Designing an antibody against a Rieske domain protein

The target was a Rieske domain-containing protein, or possibly one domain of it: MNTEIEPIHIGQEDDIEVGSVENFEHEEIDYAIFRLESGFFATQGHCVCADQTFLSESNVEGEELECASCGNTFSIVSGDPTSDLELPPLRIYEIYEEEGEIYLNL

Its site combined strand residues with nearby loops, offering hydrophobic and aromatic side chains alongside many acidic ones. The binder was an antibody Fv, numbered sequentially along each chain.

The starting design was: VH: EVQLQQSGAELVRPGALVKLSCKASGFTIRHQNMHWVKQRPEQGLEWIGWIFPLTGRTIYDPRFRGKASITADTSSNTAYLQLSSLTSEDAAVYYCATIVRPEYQALDYWGQGTTLTVSA VL: DIQMTQSPSSLFASLGGKVTITCKASQDVNRWLAWFQHKPGKGPRLLIHYASKLAPGIPSRFSGSGSGRDYSFSISNLEPEDIATYYCLQDYSRETFGGGTKLEIK

This is the structural model for those sequences.
């Protein structure tokens, strides 16, 4: 018998403007939800810098985010650092779309 | 009950290619990130990457790009790890794992491991 | 990557006794720290998540604590079944593991 895993509903795809990022909190955990021209992406909600700044406050340019506090950049798609290559990569989560709704997959 | 059953031990030659399997039961992998982890003796555990089977999207640690290829087949409920151009440094135990309880944020279900030996 | 320094690498203890294992992160992981038990021929078993929360079915003689960069894991009332290797895992950023602690009981 399969265990059904409840989908984590973020919202509607039109709730997030292309080129922007929003914070999403689920079960006391923050996630950063990005909408790019290529689709939706999710990362951990907080940067790996000492300030652990909300990544929803990042500048978004193409497929890169720039942390508002430390100024370092990361790939939104892979989570890899792109400015200081010694930084820890971000945890990446999958988002999927069904019937105009977006869901977070952990 | 949730279970991840991995394929049996492999003995391969350097330069060869191997494909390891991880069959899930008790849940569908369709909406589950399926992770792979490498363990070498005395070196602990290294995360390789995951696949999201619904979309086929993969994420790899940079150290495994070009070495590892993760795939999945939702109809057989099975994830796969392919390793290419094998060397002695690929000899390890490989685990598949997933997060069944999202509130844990931790890999709470693991396969039993597959031992890969690379002969000289 | 966030490096996890786990100590000690091995230890010996007596039945009925108590042991404590530590993990120190190279940076603040905000309590996103899990502990696993690993026995030969089996996959790792989740014991503790979010630094201190017991996984379902895990006896209360297992415990965890800590915050920031410094985390501890303890087993009290040691039983023969506790012979295993124990690992910490941070999942604040892309997952990294501690080096493990091999527990022997004499």
């Amino acid at each position: 018998m399969n265990t059904e895993i409840e989908p984590i509903h973020i919202g509607q795809e039109d709730d997030i403007e292309v080129g922007s990022v929003e914070n999403f909190e689920h079960e006391e955990i923050d996630y950063a939800i990005f909408r790019l021209e290529s689709g939706f992406f999710a990362t951990q909600g907080h940067c790996v810098c000492a300030d652990q700044t909300f990544l929803s406050e990042s500048n978004v340019e193409g497929e890169e985010l720039e942390c508002a506090s430390c100024g370092n950049t990361f790939s939104i798609v892979s989570g890899d650092p792109t400015s200081d290559l010694e930084l820890p990569p971000l945890r990446i989560y999958e988002i999927y779309e069904e019937e105009g709704e977006i869901y977070l997959n952990l | 009950e949730v279970q991840l059953q991995q394929s049996g031990a492999e003995l391969v030659r350097p330069g060869a290619l191997v494909k390891l399997s991880c069959k899930a039961s008790g849940f569908t992998i369709r909406h589950q990130n399926m992770h792979w982890v490498k363990q070498r003796p005395e070196q602990g555990l290294e995360w390789i990457g995951w696949i999201f089977p619904l979309t086929g999207r993969t994420i790899y640690d940079p150290r495994f790009r070009g070495k590892a290829s993760i795939t999945a087949d939702t109809s057989s409920n099975t994830a796969y790890l392919q390793l290419s151009s094998l060397t002695s440094e690929d000899a390890a135990v490989y685990y598949c794992a997933t997060i069944v309880r999202p509130e844990y944020q931790a890999l709470d279900y693991w396969g039993q491991g597959t031992t890969l030996t690379v002969s000289a | 990557d966030i490096q996890m320094t786990q100590s000690p690498s091995s230890l010996f203890a007596s039945l009925g006794g108590k042991v404590t294992i530590t993990c120190k992160a190279s940076q603040d992981v905000n309590r996103w720290l899990a502990w696993f038990q690993h026995k030969p021929g089996k996959g790792p078993r989740l014991l503790i998540h979010y630094a201190s929360k017991l996984a379902p079915g895990i006896p209360s003689r297992f415990s965890g604590s800590g915050s920031g960069r410094d985390y501890s894991f303890s087993i009290s009332n040691l039983e023969p079944e506790d012979i295993a290797t124990y690992y910490c895992l941070q999942d604040y950023s892309r997952e990294t593991f501690g080096g493990g602690t091999k527990l022997e009981i004499k």

All structures and binding effects described here came from computation, not experiment. Each candidate was built from the best design so far and compared with it.

1. The first candidate had glycine in place of heavy-chain Val100, which grazed target Ile5. Predicted affinity was essentially unchanged, and the starting design stayed. The pose shifted, but glycine still brushed Ile5, suggesting that valine contributed little here.

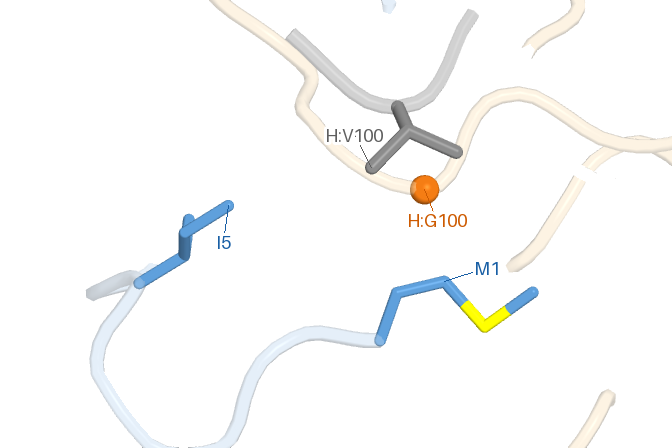
Glycine in place of heavy-chain Val100 near target Met1 and Ile5, with the old side chain gray, the new one orange and target residues blue. The close-ups each come from a single predicted structure, whose polar contacts are dashed; the text goes by what most predictions agree on, which may be fewer bonds.

2. Three heavy-chain substitutions came together: glutamine in place of His31, threonine in place of Phe52 and alanine in place of Val100. His31 had rested on target Tyr96, Phe52 on Glu94, Tyr96 and Asn105, and Val100 lightly on Ile5. Predicted affinity fell sharply. No reliable pose emerged, though removing both rings from Tyr96 was a plausible cause.

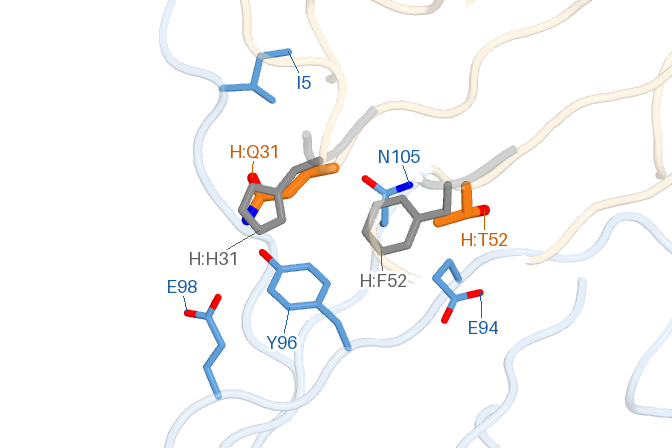
Heavy-chain Gln31 and Thr52, overlaid on the earlier pose near target Glu94, Tyr96 and Asn105.

3. The heavy chain received tyrosine in place of His31, glutamine in place of Asn33 and arginine in place of Gln105. His31 had contacted target Tyr96, Asn33 had skimmed Glu94 and Asn105, and Gln105 had hydrogen-bonded to Tyr31, Arg91 and Tyr93. The result was a large predicted loss, with an uncertain pose. The new arginine may have repelled target Arg91.

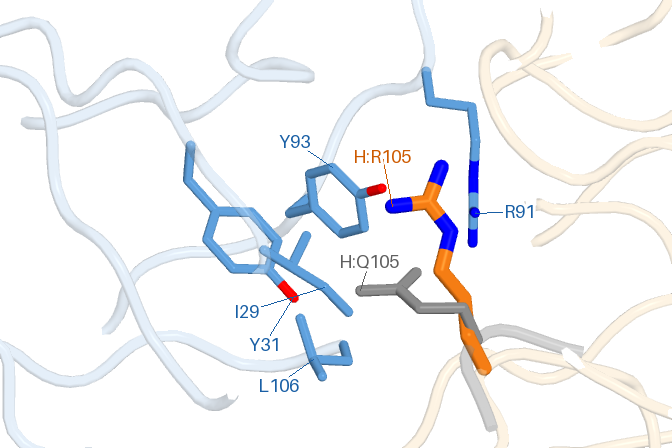
Heavy-chain Arg105, overlaid on the earlier pose near target Tyr31, Arg91 and Tyr93.

4. This candidate had leucine in place of heavy-chain Asn33, lysine in place of heavy-chain Val100 and glycine in place of light-chain Asn30. The first two had touched the target only lightly, and the third not consistently. It was predicted to bind far more weakly. The model found no dependable placement, and the old contacts did not explain why.

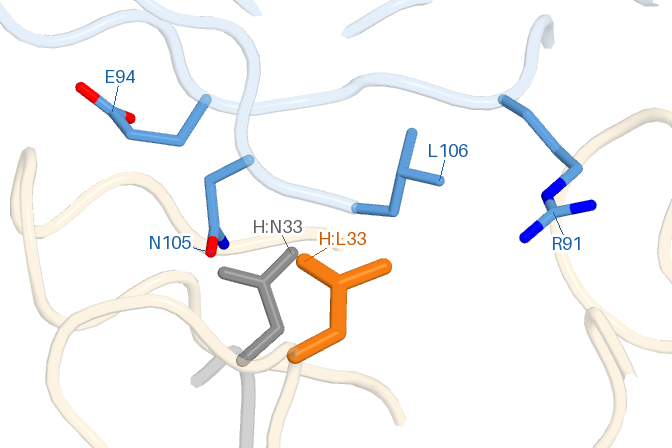
Heavy-chain Leu33, overlaid on the earlier pose near target Glu94, Asn105 and Leu106.

5. Next came isoleucine in place of heavy-chain Asn33, histidine in place of light-chain Ser93 and leucine in place of light-chain Arg94. Of these, only Arg94 had made substantial contacts: a hydrogen bond to the target's Ser78 backbone, a salt bridge with Asp80 and packing against Pro89. The modelled interaction got much weaker. With the pose unresolved, no single substitution could be blamed.

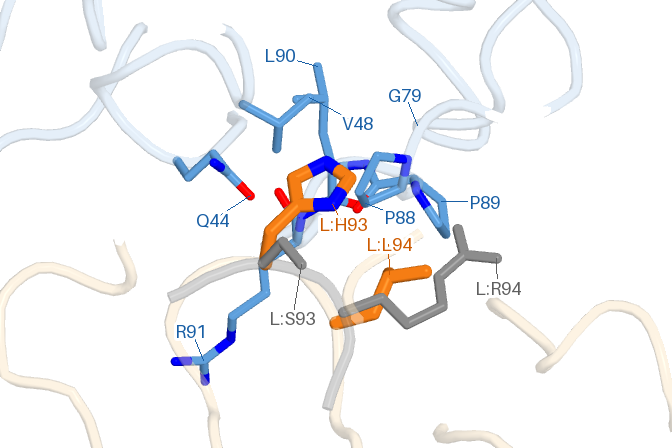
Light-chain His93 and Leu94, overlaid on the earlier pose near target Pro88, Pro89 and Arg91.

6. Glycine in place of heavy-chain Pro102, which lay against target Leu106, accompanied two light-chain substitutions. These were threonine in place of Asp91, whose backbone bonded to target Arg91, and tyrosine in place of Arg94, the partner of Ser78, Asp80 and Pro89. Predicted affinity held steady. The Asp80 salt bridge vanished and the Leu106 contact faded, but the other contacts survived, perhaps enough to preserve the fit.

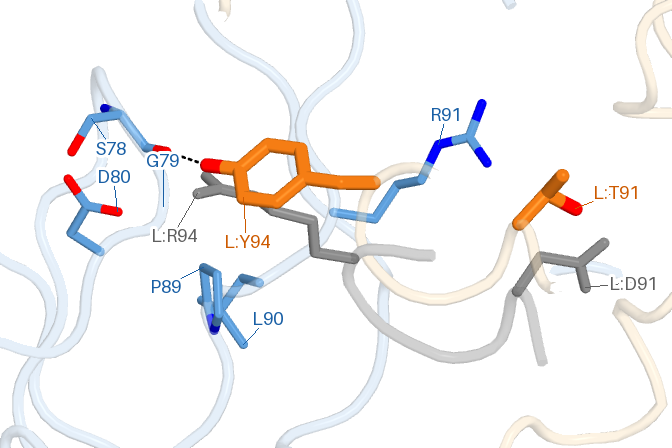
Light-chain Thr91 and Tyr94 near target Ser78, Asp80, Pro89 and Arg91.

7. The heavy chain took glutamine in place of Thr28, valine in place of His31 and phenylalanine in place of Asn33. Thr28 had no regular partner, His31 had leaned on target Tyr96, and Asn33 had grazed Glu94 and Asn105. Predicted affinity fell, and the pose was unclear. Every substitution at Asn33 had now accompanied a loss, hinting at limited room, although none was tested alone.

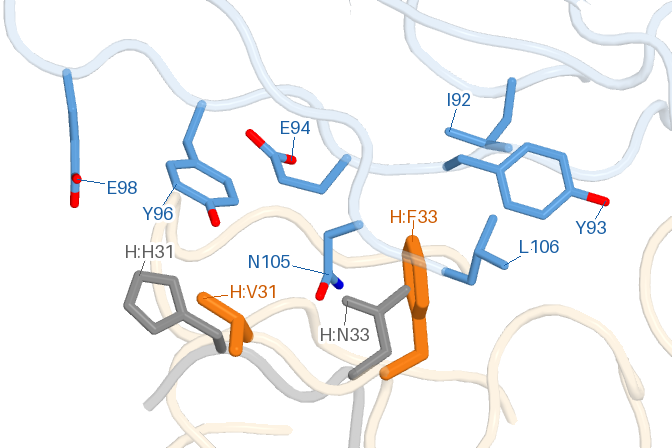
Heavy-chain Val31 and Phe33, overlaid on the earlier pose near target Glu94, Tyr96 and Asn105.

8. This candidate combined isoleucine in place of heavy-chain Phe27, threonine in place of heavy-chain Trp50 and tyrosine in place of light-chain Asn30. Phe27 had brushed target Thr3, Trp50 had covered Ile92 and Glu94, and Asn30 had no lasting contact. The modelled interaction was about as strong as before. The isoleucine met target Ile5 and the tyrosine met Gln52, possibly offsetting the lost tryptophan packing.

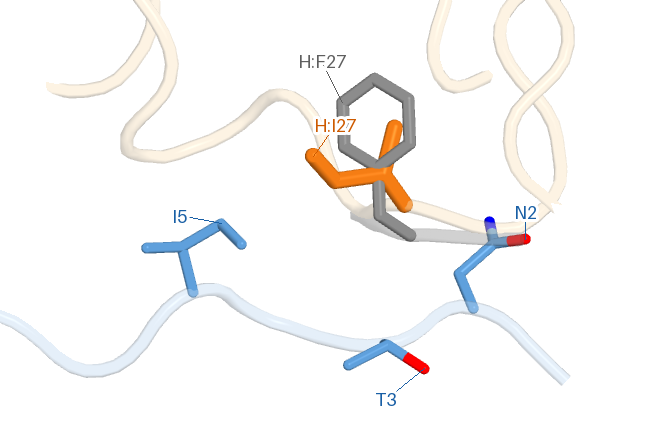
Heavy-chain Ile27 near target Asn2, Thr3 and Ile5.

9. The sole substitution was glutamine in place of heavy-chain Phe52, which sat against target Glu94, Tyr96 and Asn105. Predicted affinity dropped steeply, and no trustworthy pose remained. A flexible, polar side chain apparently could not replace the flat ring on this patch.

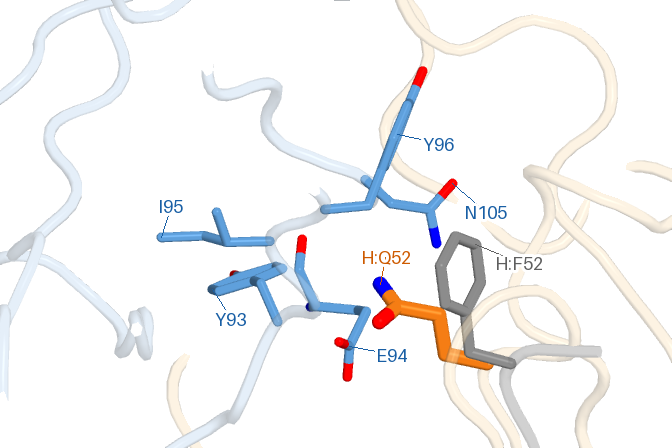
Heavy-chain Gln52, overlaid on the earlier pose near target Glu94, Tyr96 and Asn105.

10. The heavy chain gained leucine in place of Phe52 and methionine in place of Leu54, both formerly against target Tyr96. The light chain had tyrosine in place of Arg94, which bridged to Asp80. A large predicted loss followed, without a settled pose. Given candidate 9, position 52 was the likeliest cause, suggesting that hydrophobicity alone was insufficient there.

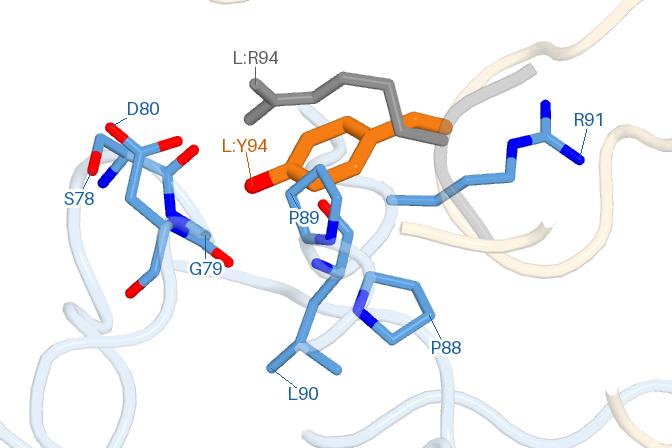
Light-chain Tyr94, overlaid on the earlier pose near target Ser78, Asp80 and Pro89.

11. Leucine went in place of heavy-chain Gln32, which skimmed target Ile5 and Asn105. Predicted affinity barely moved. Leucine nestled against Ile5, a natural hydrophobic pairing that seemed to add little.

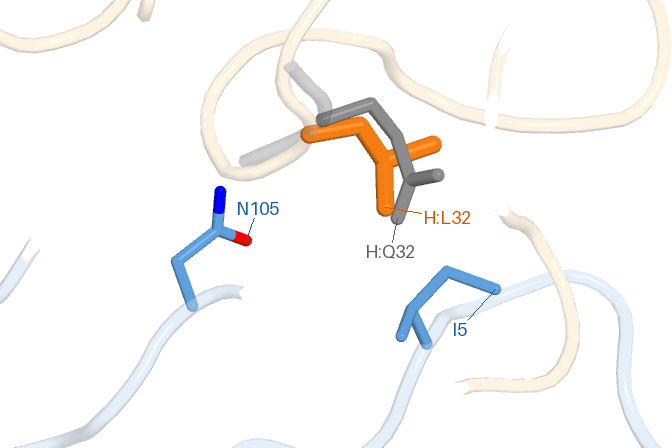
Heavy-chain Leu32 near target Ile5 and Asn105.

12. This candidate carried glutamate in place of heavy-chain Arg57. The arginine had packed against target Phe41 and Glu94, hydrogen-bonded to the Val77 backbone and formed a salt bridge with Glu94. The modelled interaction got weaker. The pose shifted and the new glutamate lay near Glu94, so attraction had probably turned into repulsion.

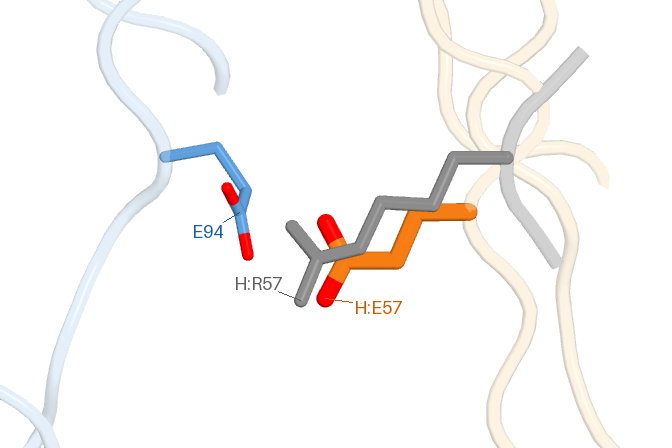
Heavy-chain Glu57 near target Glu94, with the old binder overlaid on the new pose.

13. Tryptophan in place of heavy-chain Phe52 came with phenylalanine in place of heavy-chain Ile99 and tyrosine in place of light-chain Ser93. Phe52 had covered the target's Tyr96 patch, while Ile99 and Ser93 had grazed Arg91 and nearby residues. The candidate was predicted to bind much more weakly, and its placement was doubtful. All three side chains grew, so crowding was possible.

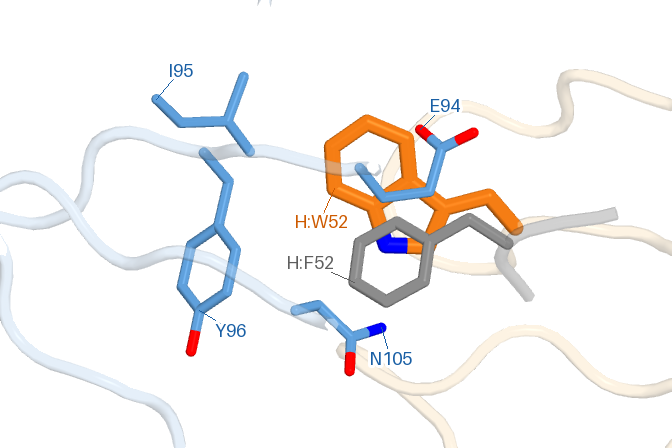
Heavy-chain Trp52 near target Glu94, Tyr96 and Asn105.

14. Tyrosine in place of light-chain Arg94, the contact for target Ser78, Asp80 and Pro89, was now tried alone. There was no appreciable predicted change, so the starting design still stood. Tyrosine made no stable contact, implying that the arginine's interactions were dispensable in this design.

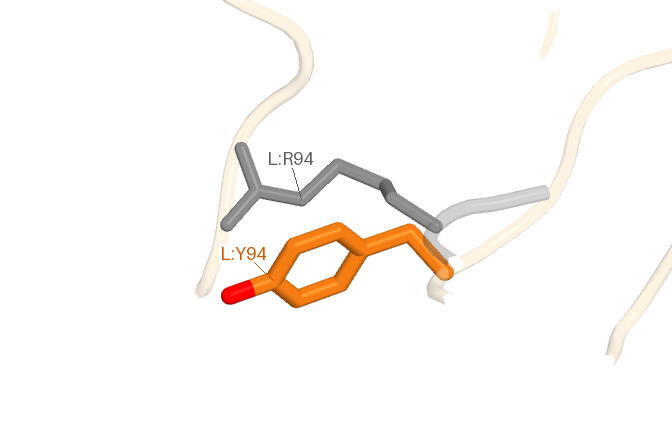
Light-chain Tyr94, with the old binder overlaid on the new pose.

15. This candidate had lysine in place of heavy-chain His31, glutamate in place of heavy-chain Gln105 and threonine in place of light-chain Asp91. His31 had touched target Tyr96, Gln105 had hydrogen-bonded to Tyr31, Arg91 and Tyr93, and the Asp91 backbone had bonded to Arg91. Predicted affinity rose greatly, making this the best design so far. Lysine kept the Tyr96 contact and formed a salt bridge with Glu98. Glutamate bridged to Arg91 while still bonding to both tyrosines, and threonine added packing against Arg91. Better charge matching probably helped, but no substitution was isolated.

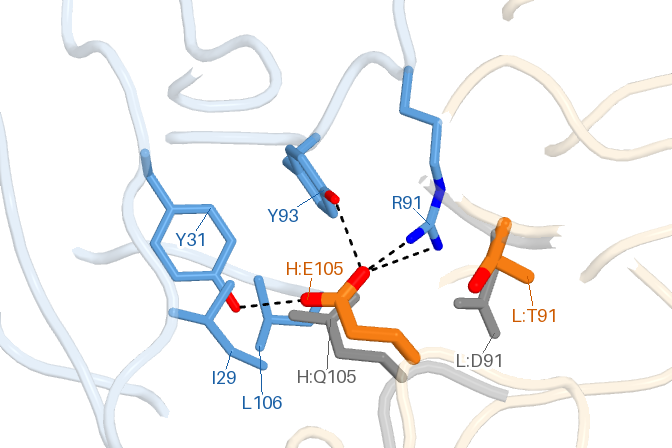
Heavy-chain Glu105 and light-chain Thr91 near target Tyr31, Arg91 and Tyr93.

16. Threonine went in place of light-chain Ser93, which lightly touched target Gln44, Val48, Pro88, Pro89 and Arg91. The candidate was predicted to bind more tightly and was carried forward. Threonine packed against Val48 and Pro88, its extra methyl group likely filling a small gap. The much larger histidine and tyrosine had appeared only in candidates with predicted losses.

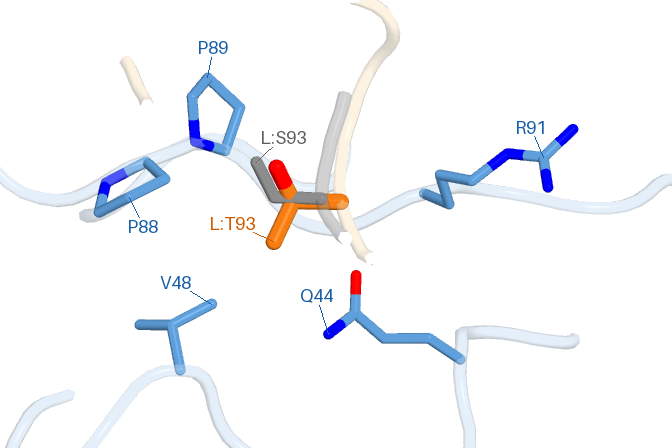
Light-chain Thr93 near target Val48, Pro88 and Pro89.

17. Glutamine in place of heavy-chain Glu105, the salt-bridge partner of target Arg91, accompanied two light-chain substitutions. These were threonine in place of Asn30, which hydrogen-bonded to Gln52, and tyrosine in place of Arg94, which engaged Ser78, Asp80 and Pro89. Predicted affinity fell a long way, and candidate 16 stayed. Both salt bridges disappeared, along with hydrogen bonds to target Tyr31, Gln52 and Ser78. Since Tyr94 had been tolerated earlier, losing Glu105 was a reasonable but unproven explanation.

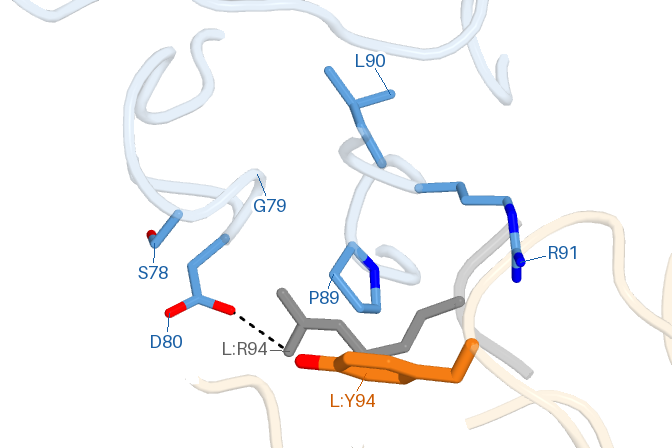
Light-chain Tyr94 near target Ser78, Asp80, Pro89 and Arg91.

18. Glutamate went in place of light-chain Trp32, which lay against target Ile29. This brought a predicted gain, and the substitution was kept. Glutamate still packed against Ile29, so the local contact did not explain the result. Elsewhere, heavy-chain Lys31 and Asn33 gained backbone hydrogen bonds to target Asn105 while some other contacts lapsed, suggesting that the smaller residue let the antibody settle differently.

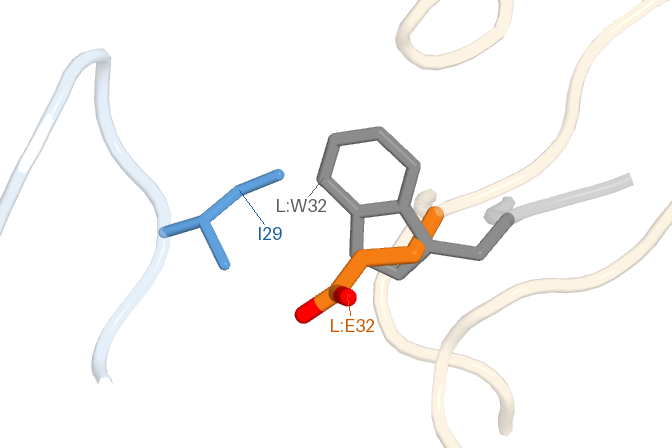
Light-chain Glu32 near target Ile29.

Candidate 18 was the best overall, predicted to bind far more tightly than the start, with a confidently modelled interface. It carried heavy-chain Lys31 and Glu105 and light-chain Glu32, Thr91 and Thr93.

Its sequence was: VH: EVQLQQSGAELVRPGALVKLSCKASGFTIRKQNMHWVKQRPEQGLEWIGWIFPLTGRTIYDPRFRGKASITADTSSNTAYLQLSSLTSEDAAVYYCATIVRPEYEALDYWGQGTTLTVSA VL: DIQMTQSPSSLFASLGGKVTITCKASQDVNRELAWFQHKPGKGPRLLIHYASKLAPGIPSRFSGSGSGRDYSFSISNLEPEDIATYYCLQTYTRETFGGGTKLEIK

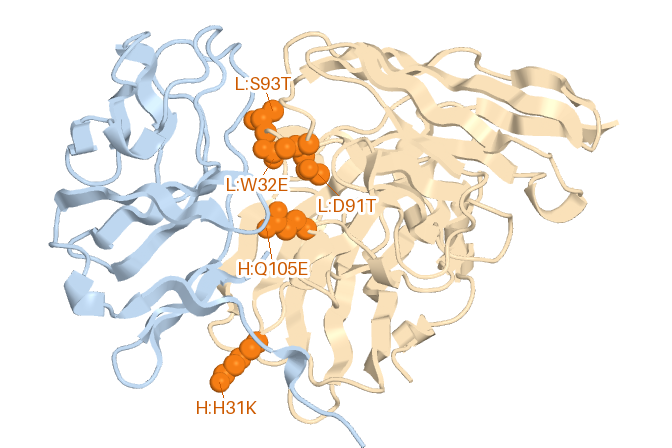
The final complex, with the target pale blue, the binder pale orange and side chains that differ from the start as orange spheres.

The predictions favored phenylalanine at heavy-chain 52 against target Glu94, Tyr96 and Asn105, with positive side chains on either side: Arg57 for target Glu94, and Lys31 for Glu4 and Glu98. They also favored glutamate at heavy-chain 105, although its partners varied. In the final model it bonded to target His26 and Tyr31, while light-chain Glu95 supplied the salt bridge to Arg91.

On the light chain, the predictions favored small threonines at 91 and 93, beside target Arg91 and the proline loop, and glutamate over tryptophan at 32. The clearest things to avoid were replacing heavy-chain Phe52 and putting an acid at heavy-chain 57. More tentatively, since these changes came only in combinations, the predictions argued against arginine at heavy-chain 105 and against bulky residues at heavy-chain 33 or light-chain 93.